# Designing a minibinder for the Avd protein

The target is Avd, a diversity-generating retroelement protein from a Cloacimonadota bacterium. The sequence used may represent one domain of it.

Target sequence: MKELKIINDFYNLLKWYGNLLSKFPRNHRYALGLRIENTLYDILELLIGQKAQPRSTQLLSKASVKLDMLRFLVRLTFELKLISPAQHHAFVEQIDNIGKQLGGWLRSLQR

The site is a largely helical surface that mixes aromatic, aliphatic and charged side chains. The starting design is a 64-residue minibinder that meets it with three helices.

Starting sequence: QEFDISDELRELMRAAAAASDDGDAPDVSKSVQRRFLRALMQRYPGNPEIQEMLRRMLEEEDNQ

A model of the two together, with the target as the first chain:
Amino acid sequence: MKELKIINDFYNLLKWYGNLLSKFPRNHRYALGLRIENTLYDILELLIGQKAQPRSTQLLSKASVKLDMLRFLVRLTFELKLISPAQHHAFVEQIDNIGKQLGGWLRSLQR
Amino acid sequence: QEFDISDELRELMRAAAAASDDGDAPDVSKSVQRRFLRALMQRYPGNPEIQEMLRRMLEEEDNQ
Repeated sequence: MKELKIINDFYNLLKWYGNLLSKFPRNHRYALGLRIENTLYDILELLIGQKAQPRSTQLLSKASVKLDMLRFLVRLTFELKLISPAQHHAFVEQIDNIGKQLGGWLRSLQR
Repeated sequence: QEFDISDELRELMRAAAAASDDGDAPDVSKSVQRRFLRALMQRYPGNPEIQEMLRRMLEEEDNQ
């Protein structure tokens, strides 16, 4: 159940971001915008793969690294004025929620 | 092997970004999302928990 929650929450984040991406100016959409979308799908694929291989810890570790990269990219969208302060706050809040769940999942596998 | 769909997905996302640039693309994002979910269903055909989860996510897309 907890693993289903993180995947559902992350998929909602991905859908939410797709709406923001559609509003990026062209010169950022194909670079930073697409990079963020690729990173989101990479993480979702890793989370679902981890459910398929529950004894592995490598997939969650990769997801954690990519989540840190996502945090950096999201900050960059805010610094470049591509998203509003409210959108940035919502993005970070959702990422932090995912990070808490990911950390708990990873710790449960490393014991 | 279990991550090979990433290349197919990157191609779909590239196509979606190109369509958004033309201003016609709300349905293309949903198309990419649905194709991603279906590709994962094909990747894990013998895992009923994964199949049920992905089916539910697809149903939520159909209801929006």

All structures and binding outcomes here come from computation, and none has been measured. Each step mutates the best design so far, called the reference, and is compared with it. Mutations are always in the binder.

## The central helix and its neighbours

Step 1 changes glutamine 33 to arginine, giving a far better predicted binder that becomes the reference. On helix 2, Gln33 lies against target Tyr11, Leu14 and Lys15, while Arg33 rests on Tyr11 and Lys15. In helix 1, Ala17 moves its backbone hydrogen bond from target Tyr30 to Arg29, and Ser20 reaches target Ser22. Binder Tyr44 loses target Ile48. Arginine's long chain and flat guanidinium group may suit the tyrosine ring, though the contacts do not explain so large a gain.

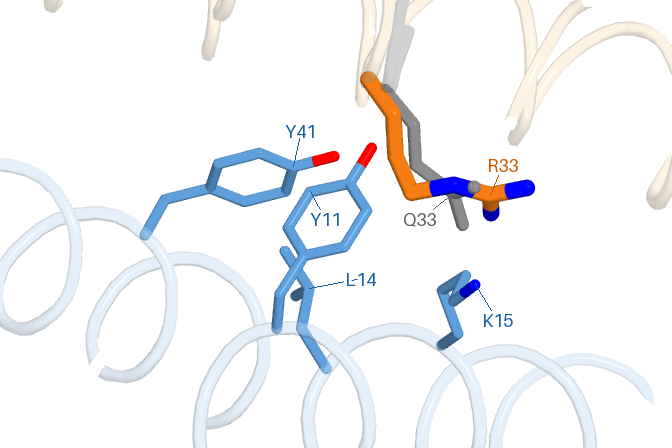
Glutamine 33 to arginine beside target Tyr11, Leu14, Lys15 and Tyr41, with the old side chain gray, the new one orange and target residues blue. The close-ups each come from a single predicted structure, whose polar contacts are dashed; the text goes by what most predictions agree on, which may be fewer bonds.

Step 2 combines methionine 13 to glutamine, serine 20 to glycine, methionine 53 to leucine and methionine 57 to phenylalanine. Predicted binding is about the same, so the reference stays. Gln13 trades packing on target Glu37, Asn38 and Tyr41 for contact with Leu34 and a hydrogen bond to Glu37. Gly20 gives up target Ser22 and Arg29. On helix 3, Leu53 keeps only target Ile7, while the larger Phe57 adds Asn8 to Ile7 and Tyr11. Gains and losses may cancel.

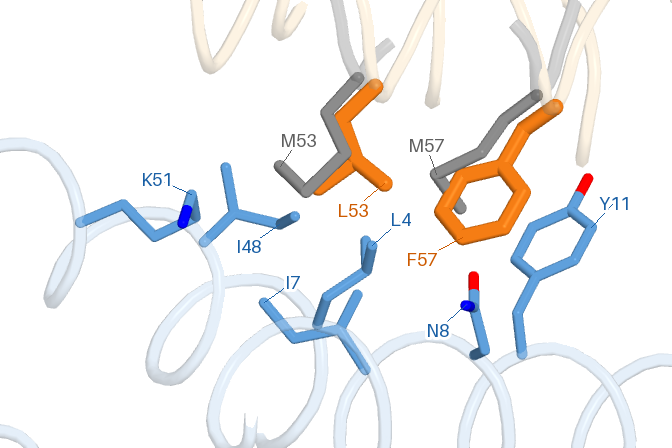
Methionine 53 to leucine and methionine 57 to phenylalanine, with target Leu4, Ile7, Asn8, Tyr11, Ile48 and Lys51.

In step 3, arginine 10 to tyrosine, arginine 33 to lysine, phenylalanine 36 to isoleucine and leucine 37 to glutamine make a far poorer predicted binder. The model cannot place it reliably on the target. In the reference, Arg10 only grazes target Asn38, but Phe36 lies against Tyr41, Leu44 and Glu45, and both Arg33 and Leu37 meet Tyr11. Removing a ring and adding polarity could undo this central packing, although no single mutation can be blamed.

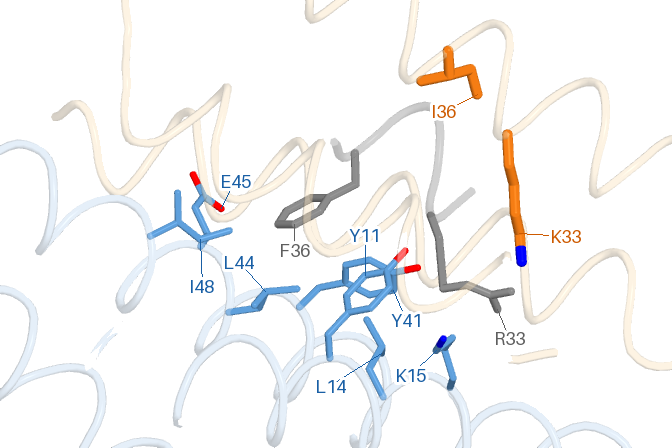
Phenylalanine 36 to isoleucine and arginine 33 to lysine, laid onto the reference pose near target Tyr11, Lys15, Tyr41 and Leu44.

Step 4 makes alanine 18 to leucine, arginine 43 to lysine, isoleucine 50 to methionine and glutamine 64 to tyrosine, and the result is a poorer predicted binder. Leu18 packs against target Tyr30 in place of a backbone hydrogen bond. Lys43 preserves the salt bridge to target Glu45, Met50 adds Ile48 to Lys51 and Ala52, and position 64 stays clear of the target. Binder Ala17 and Ser20 lose their respective contacts with target Arg29 and Ser22, so a shift of helix 1 may outweigh the added packing.

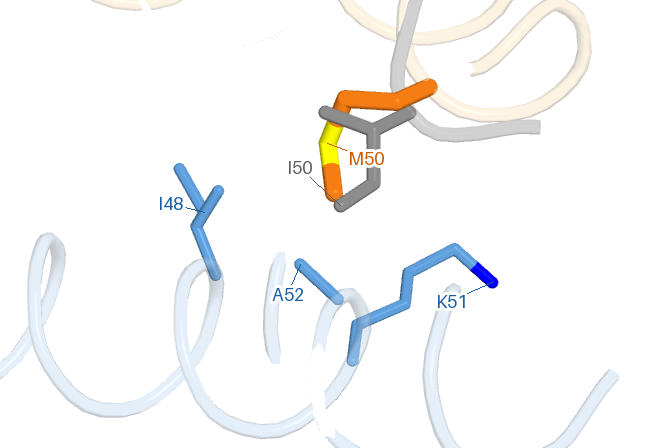
Isoleucine 50 to methionine, with target Ile48, Lys51 and Ala52.

Step 5 brings together arginine 10 to valine, alanine 18 to arginine, phenylalanine 36 to leucine and arginine 43 to tyrosine. This is a far poorer predicted binder, with no dependable placement. Leucine offers less surface than Phe36 to target Tyr41 and Leu44, and tyrosine cannot replace Arg43's salt bridge to target Glu45. Arg18 also puts positive charge near an arginine-bearing part of the target. Any of these could contribute.

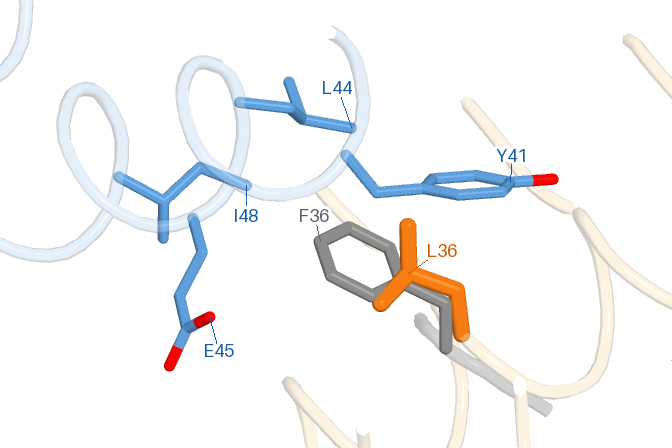
Phenylalanine 36 to leucine, with target Tyr41, Leu44, Glu45 and Ile48.

## The amino terminus and helix 1

Step 6, glutamate 2 to serine, leaves predicted binding essentially unchanged, and the reference stands. Neither side chain makes lasting contact with the target from this terminal loop, which probably explains why the charge is dispensable.

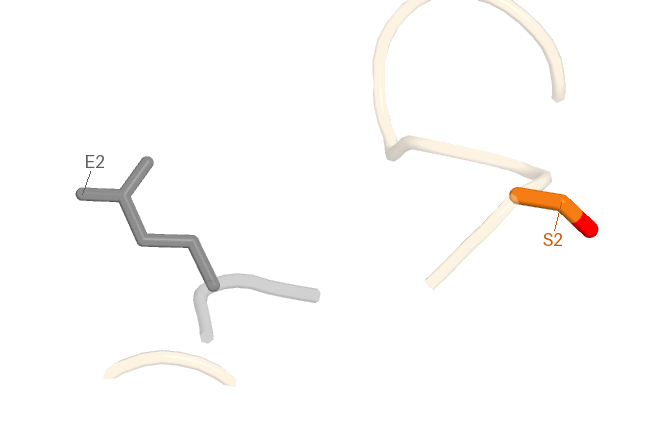
Glutamate 2 to serine, with the old binder laid onto the new pose and no target residue near enough to draw.

With alanine 19 to serine, step 7 gives a comparable predicted binder and is not kept. Position 19 stays off the target in both forms. Contacts along helix 1 rearrange, with Met13 moving from target Glu37 and Tyr41 toward Leu21 and Leu34, which suggests some play in how this helix sits.

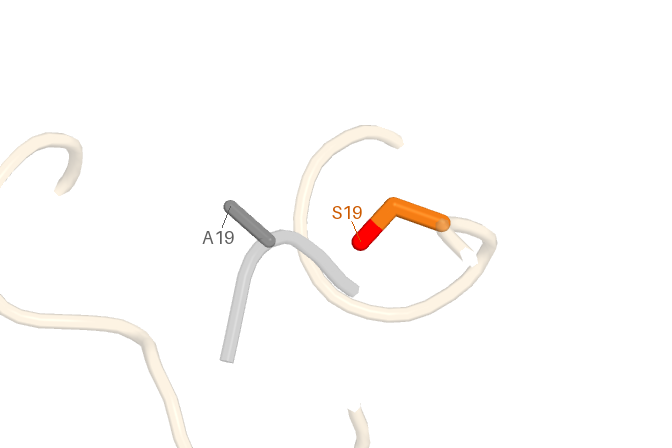
Alanine 19 to serine, with the old binder laid onto the new pose and no target residue within drawing range.

Step 8 turns alanine 17 to glycine, yielding neither a better nor a poorer predicted binder, and the reference holds. Ala17 packs on target Arg29, Tyr30 and Leu34, with a backbone hydrogen bond to Arg29. Gly17 loses that packing but forms backbone hydrogen bonds to target Arg26 and Tyr30, which may compensate.

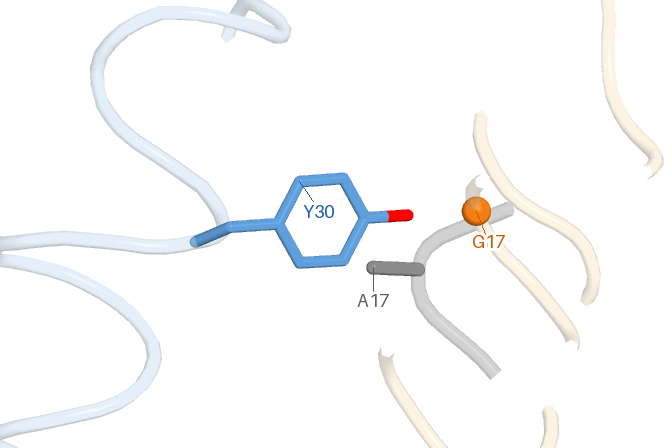
Alanine 17 to glycine beside target Tyr30, with the old binder laid onto the new pose.

## Around target Tyr11 and Glu45

Step 9 changes glutamate 61 to tyrosine and produces a far poorer predicted binder. Both residues, on helix 3, pack against target Tyr11 and hydrogen-bond to it, so the contacts do not account for the drop. Glu61 pairs with target Lys15 in the starting design, and its negative charge may still matter here. The ring may also be too bulky.

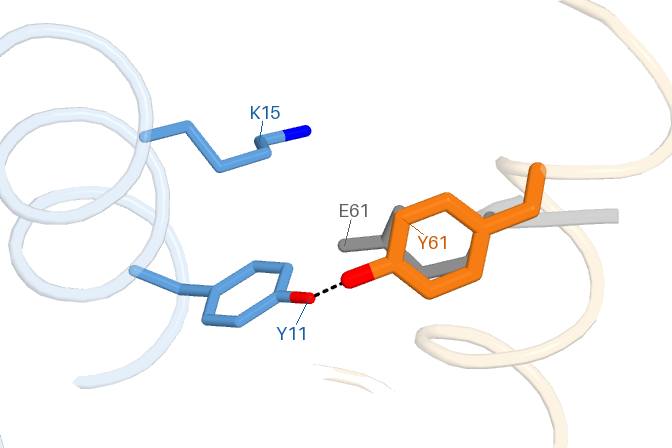
Glutamate 61 to tyrosine, with target Tyr11 and Lys15.

Arginine 43 to tyrosine, alone in step 10, makes a poorer predicted binder. Arg43 forms a salt bridge from helix 2 to target Glu45, whereas Tyr43 finds no lasting partner. The lost charge pair is the likely cause. The decline is smaller than in step 5, suggesting that the other mutations there added to it.

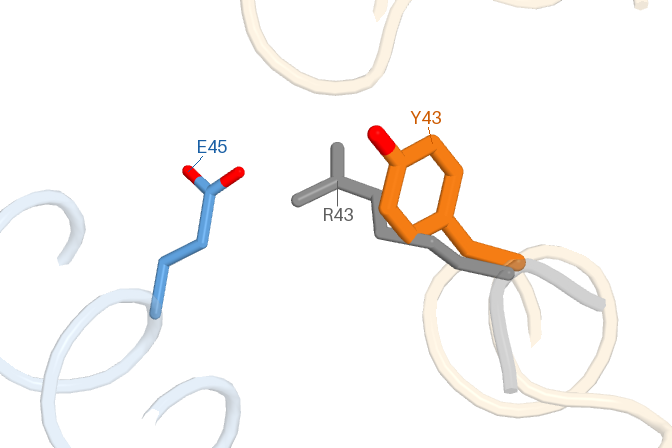
Arginine 43 to tyrosine beside target Glu45.

Step 11 combines alanine 25 to leucine, arginine 33 to lysine, phenylalanine 36 to leucine and leucine 37 to aspartate. A far poorer predicted binder results, and its position on the target is unresolved. Loop residue Ala25 only brushes target Ser22 in the reference, so helix 2 is the likelier source of trouble. Aspartate puts a charge where Leu37 covers target Tyr11. As in steps 3 and 5, Phe36 is replaced, but never by itself.

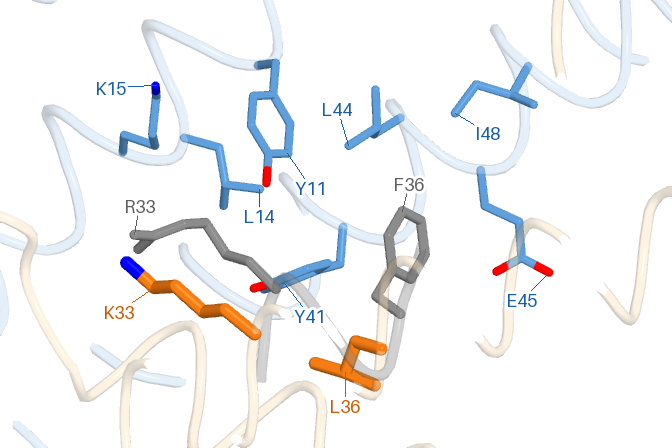
Arginine 33 to lysine and phenylalanine 36 to leucine, laid onto the reference pose near target Tyr11, Lys15, Tyr41 and Leu44.

## Around target Leu34 and Leu21

In step 12, arginine 14 to lysine gives an equivalent predicted binder, leaving the reference in place. Arg14, on helix 1, rests on target Leu34, while Lys14 only skims Leu34 and Tyr30. The charge is conserved, and the packing seems to contribute little.

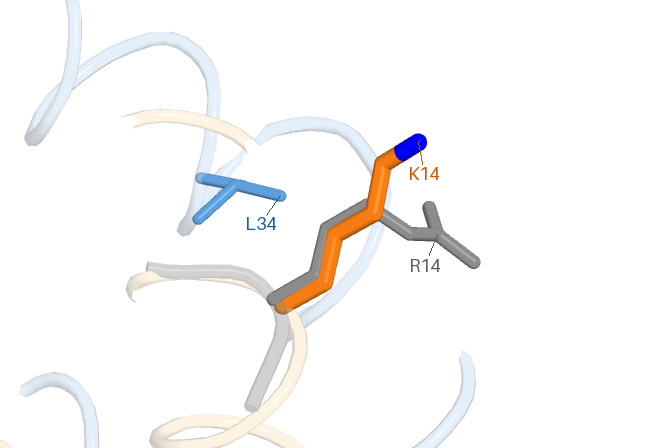
Arginine 14 to lysine beside target Leu34.

Step 13 makes phenylalanine 3 to tyrosine, aspartate 4 to lysine, methionine 13 to glutamine and serine 29 to phenylalanine. The variant is a far better predicted binder and becomes the reference, carrying these mutations forward with Arg33. Ser29 hardly reaches target Tyr41, but Phe29 extends from helix 2 onto Gly18, Leu21 and Ser22. A glycine leaves room on a helix surface, and a ring can fill it while covering the neighbouring leucine.

In the terminal loop, Lys4 gains a salt bridge to target Asp42, despite the like charge of target Lys66 nearby, and Tyr3 lightly touches Glu45. Binder Ser6 now hydrogen-bonds to Asp42, while Gln13 leaves target Glu37, Asn38 and Tyr41 for Leu34. Phe29 and Lys4 are plausible sources of the gain, but neither is tested alone.

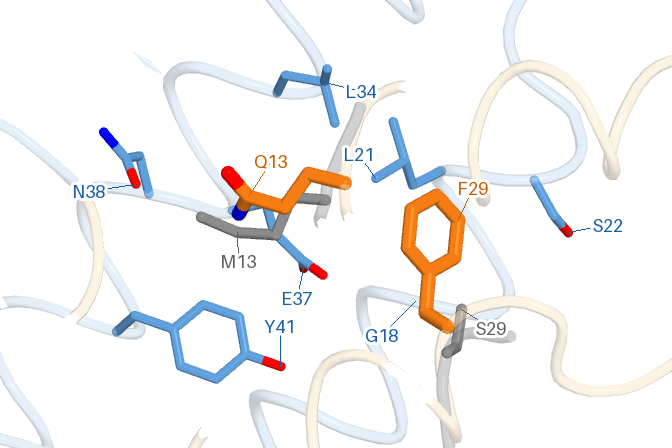
Methionine 13 to glutamine and serine 29 to phenylalanine, with target Gly18, Leu21, Ser22, Leu34, Glu37, Asn38 and Tyr41.

## Helix 3 and target Lys51

Step 14, methionine 53 to leucine, makes no clear difference to predicted binding and is not carried forward. Met53 touches target Leu4, Ile7, Ile48 and Lys51, and the shorter leucine retains Ile7 and Lys51. Hydrophobic character may matter more here than full reach.

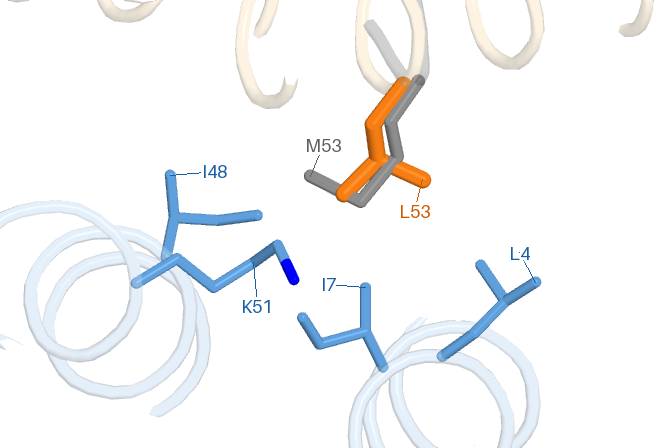
Methionine 53 to leucine, with target Leu4, Ile7, Ile48 and Lys51.

Step 15 applies tyrosine 44 to serine, glutamate 49 to alanine, methionine 53 to glutamine and methionine 57 to alanine. It is a far poorer predicted binder, for which no trustworthy complex emerges. In the reference, Tyr44 rests on target Ala52, Glu49 pairs with Lys51, Met53 covers the aliphatic patch and Met57 meets Tyr11. Shrinking these side chains or making them polar probably strips too much packing from one flank.

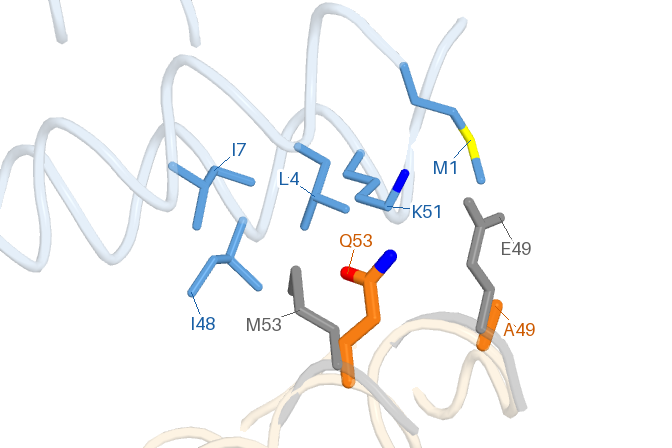
Methionine 53 to glutamine and glutamate 49 to alanine, laid onto the reference pose near target Leu4, Ile7, Ile48 and Lys51.

## Around target Tyr30 and Gly18

Alanine 18 to glutamate, in step 16, gives a similar predicted binder, and the reference is retained. Both residues hydrogen-bond to target Tyr30 through the backbone, an interaction that needs no particular side chain.

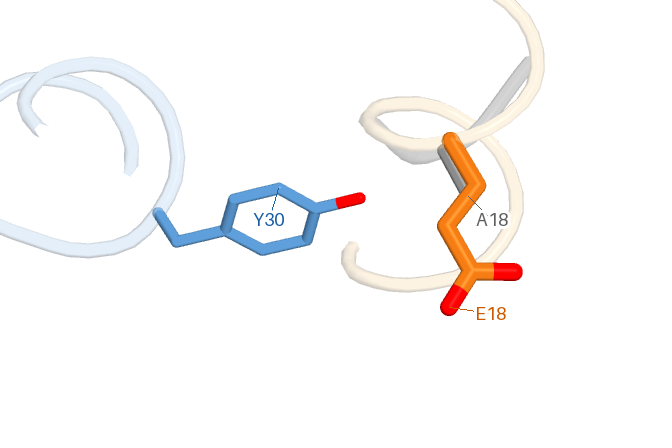
Alanine 18 to glutamate beside target Tyr30.

Step 17 combines leucine 9 to methionine, arginine 14 to histidine, phenylalanine 29 to tryptophan and glutamate 49 to lysine. As a predicted binder it is level with the reference, which stays. Met9 keeps target Tyr41, and His14 settles against Tyr30 and Leu34. Trp29 packs on target Gly18, Leu21 and Leu34, and hydrogen-bonds to Ser22 and the Gly18 backbone. Lys49 loses the salt bridge to target Lys51. Either that pair matters little or the new contacts offset its loss.

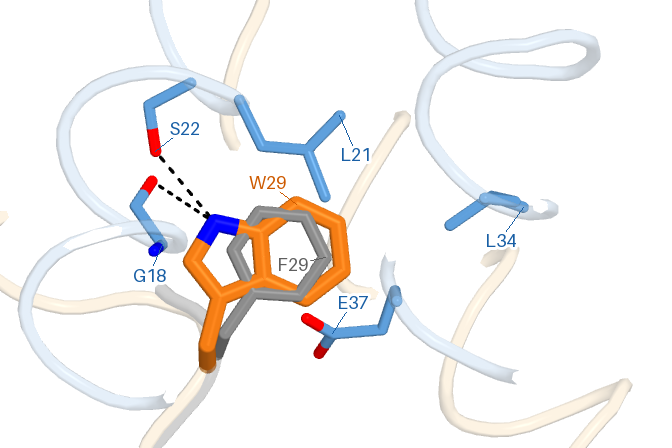
Phenylalanine 29 to tryptophan, with target Gly18, Leu21, Ser22, Leu34 and Glu37.

## The complex as a whole

The best design is the reference from step 13, which differs from the start by Tyr3, Lys4, Gln13, Phe29 and Arg33. It is a far better predicted binder than the starting design, and its interface is modelled with confidence.

Final sequence: QEYKISDELRELQRAAAAASDDGDAPDVFKSVRRRFLRALMQRYPGNPEIQEMLRRMLEEEDNQ

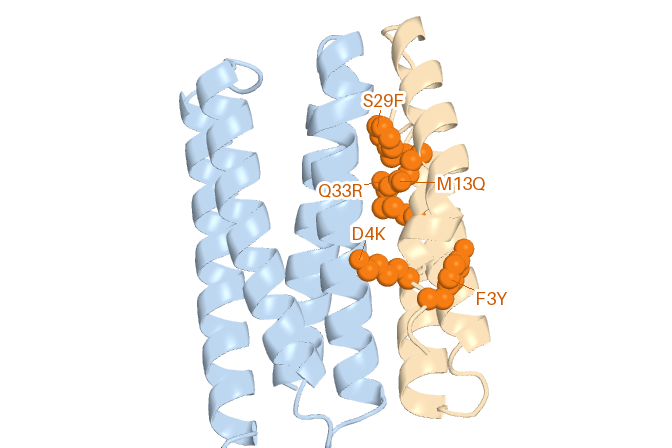
The whole final complex, with the target pale blue, the binder pale orange and the side chains that differ from the start as orange spheres.

## What this target wants

The predictions favor a binder built around helix 2. Arginine at position 33, against target Tyr11 and Lys15, is the only large gain traced to a single mutation. Combined mutations support keeping Phe36 over target Tyr41 and Leu44, a hydrophobic residue at 37 against Tyr11, and an aromatic at 29 over Gly18 and Leu21. On helix 3, they favor hydrophobic side chains at 53 and 57 facing target Ile7 and Tyr11, with leucine an adequate substitute at 53.

Around this core, the predictions favor a positive residue at 43 for target Glu45, glutamate at 61 beside Tyr11, and possibly lysine at 4 for Asp42. Binder positions 2, 14, 17, 18 and 19 each tolerate the single substitution tried. The changes to avoid are tyrosine at 43 or 61, and combinations that shrink or add polarity to the hydrophobic faces of helices 2 and 3.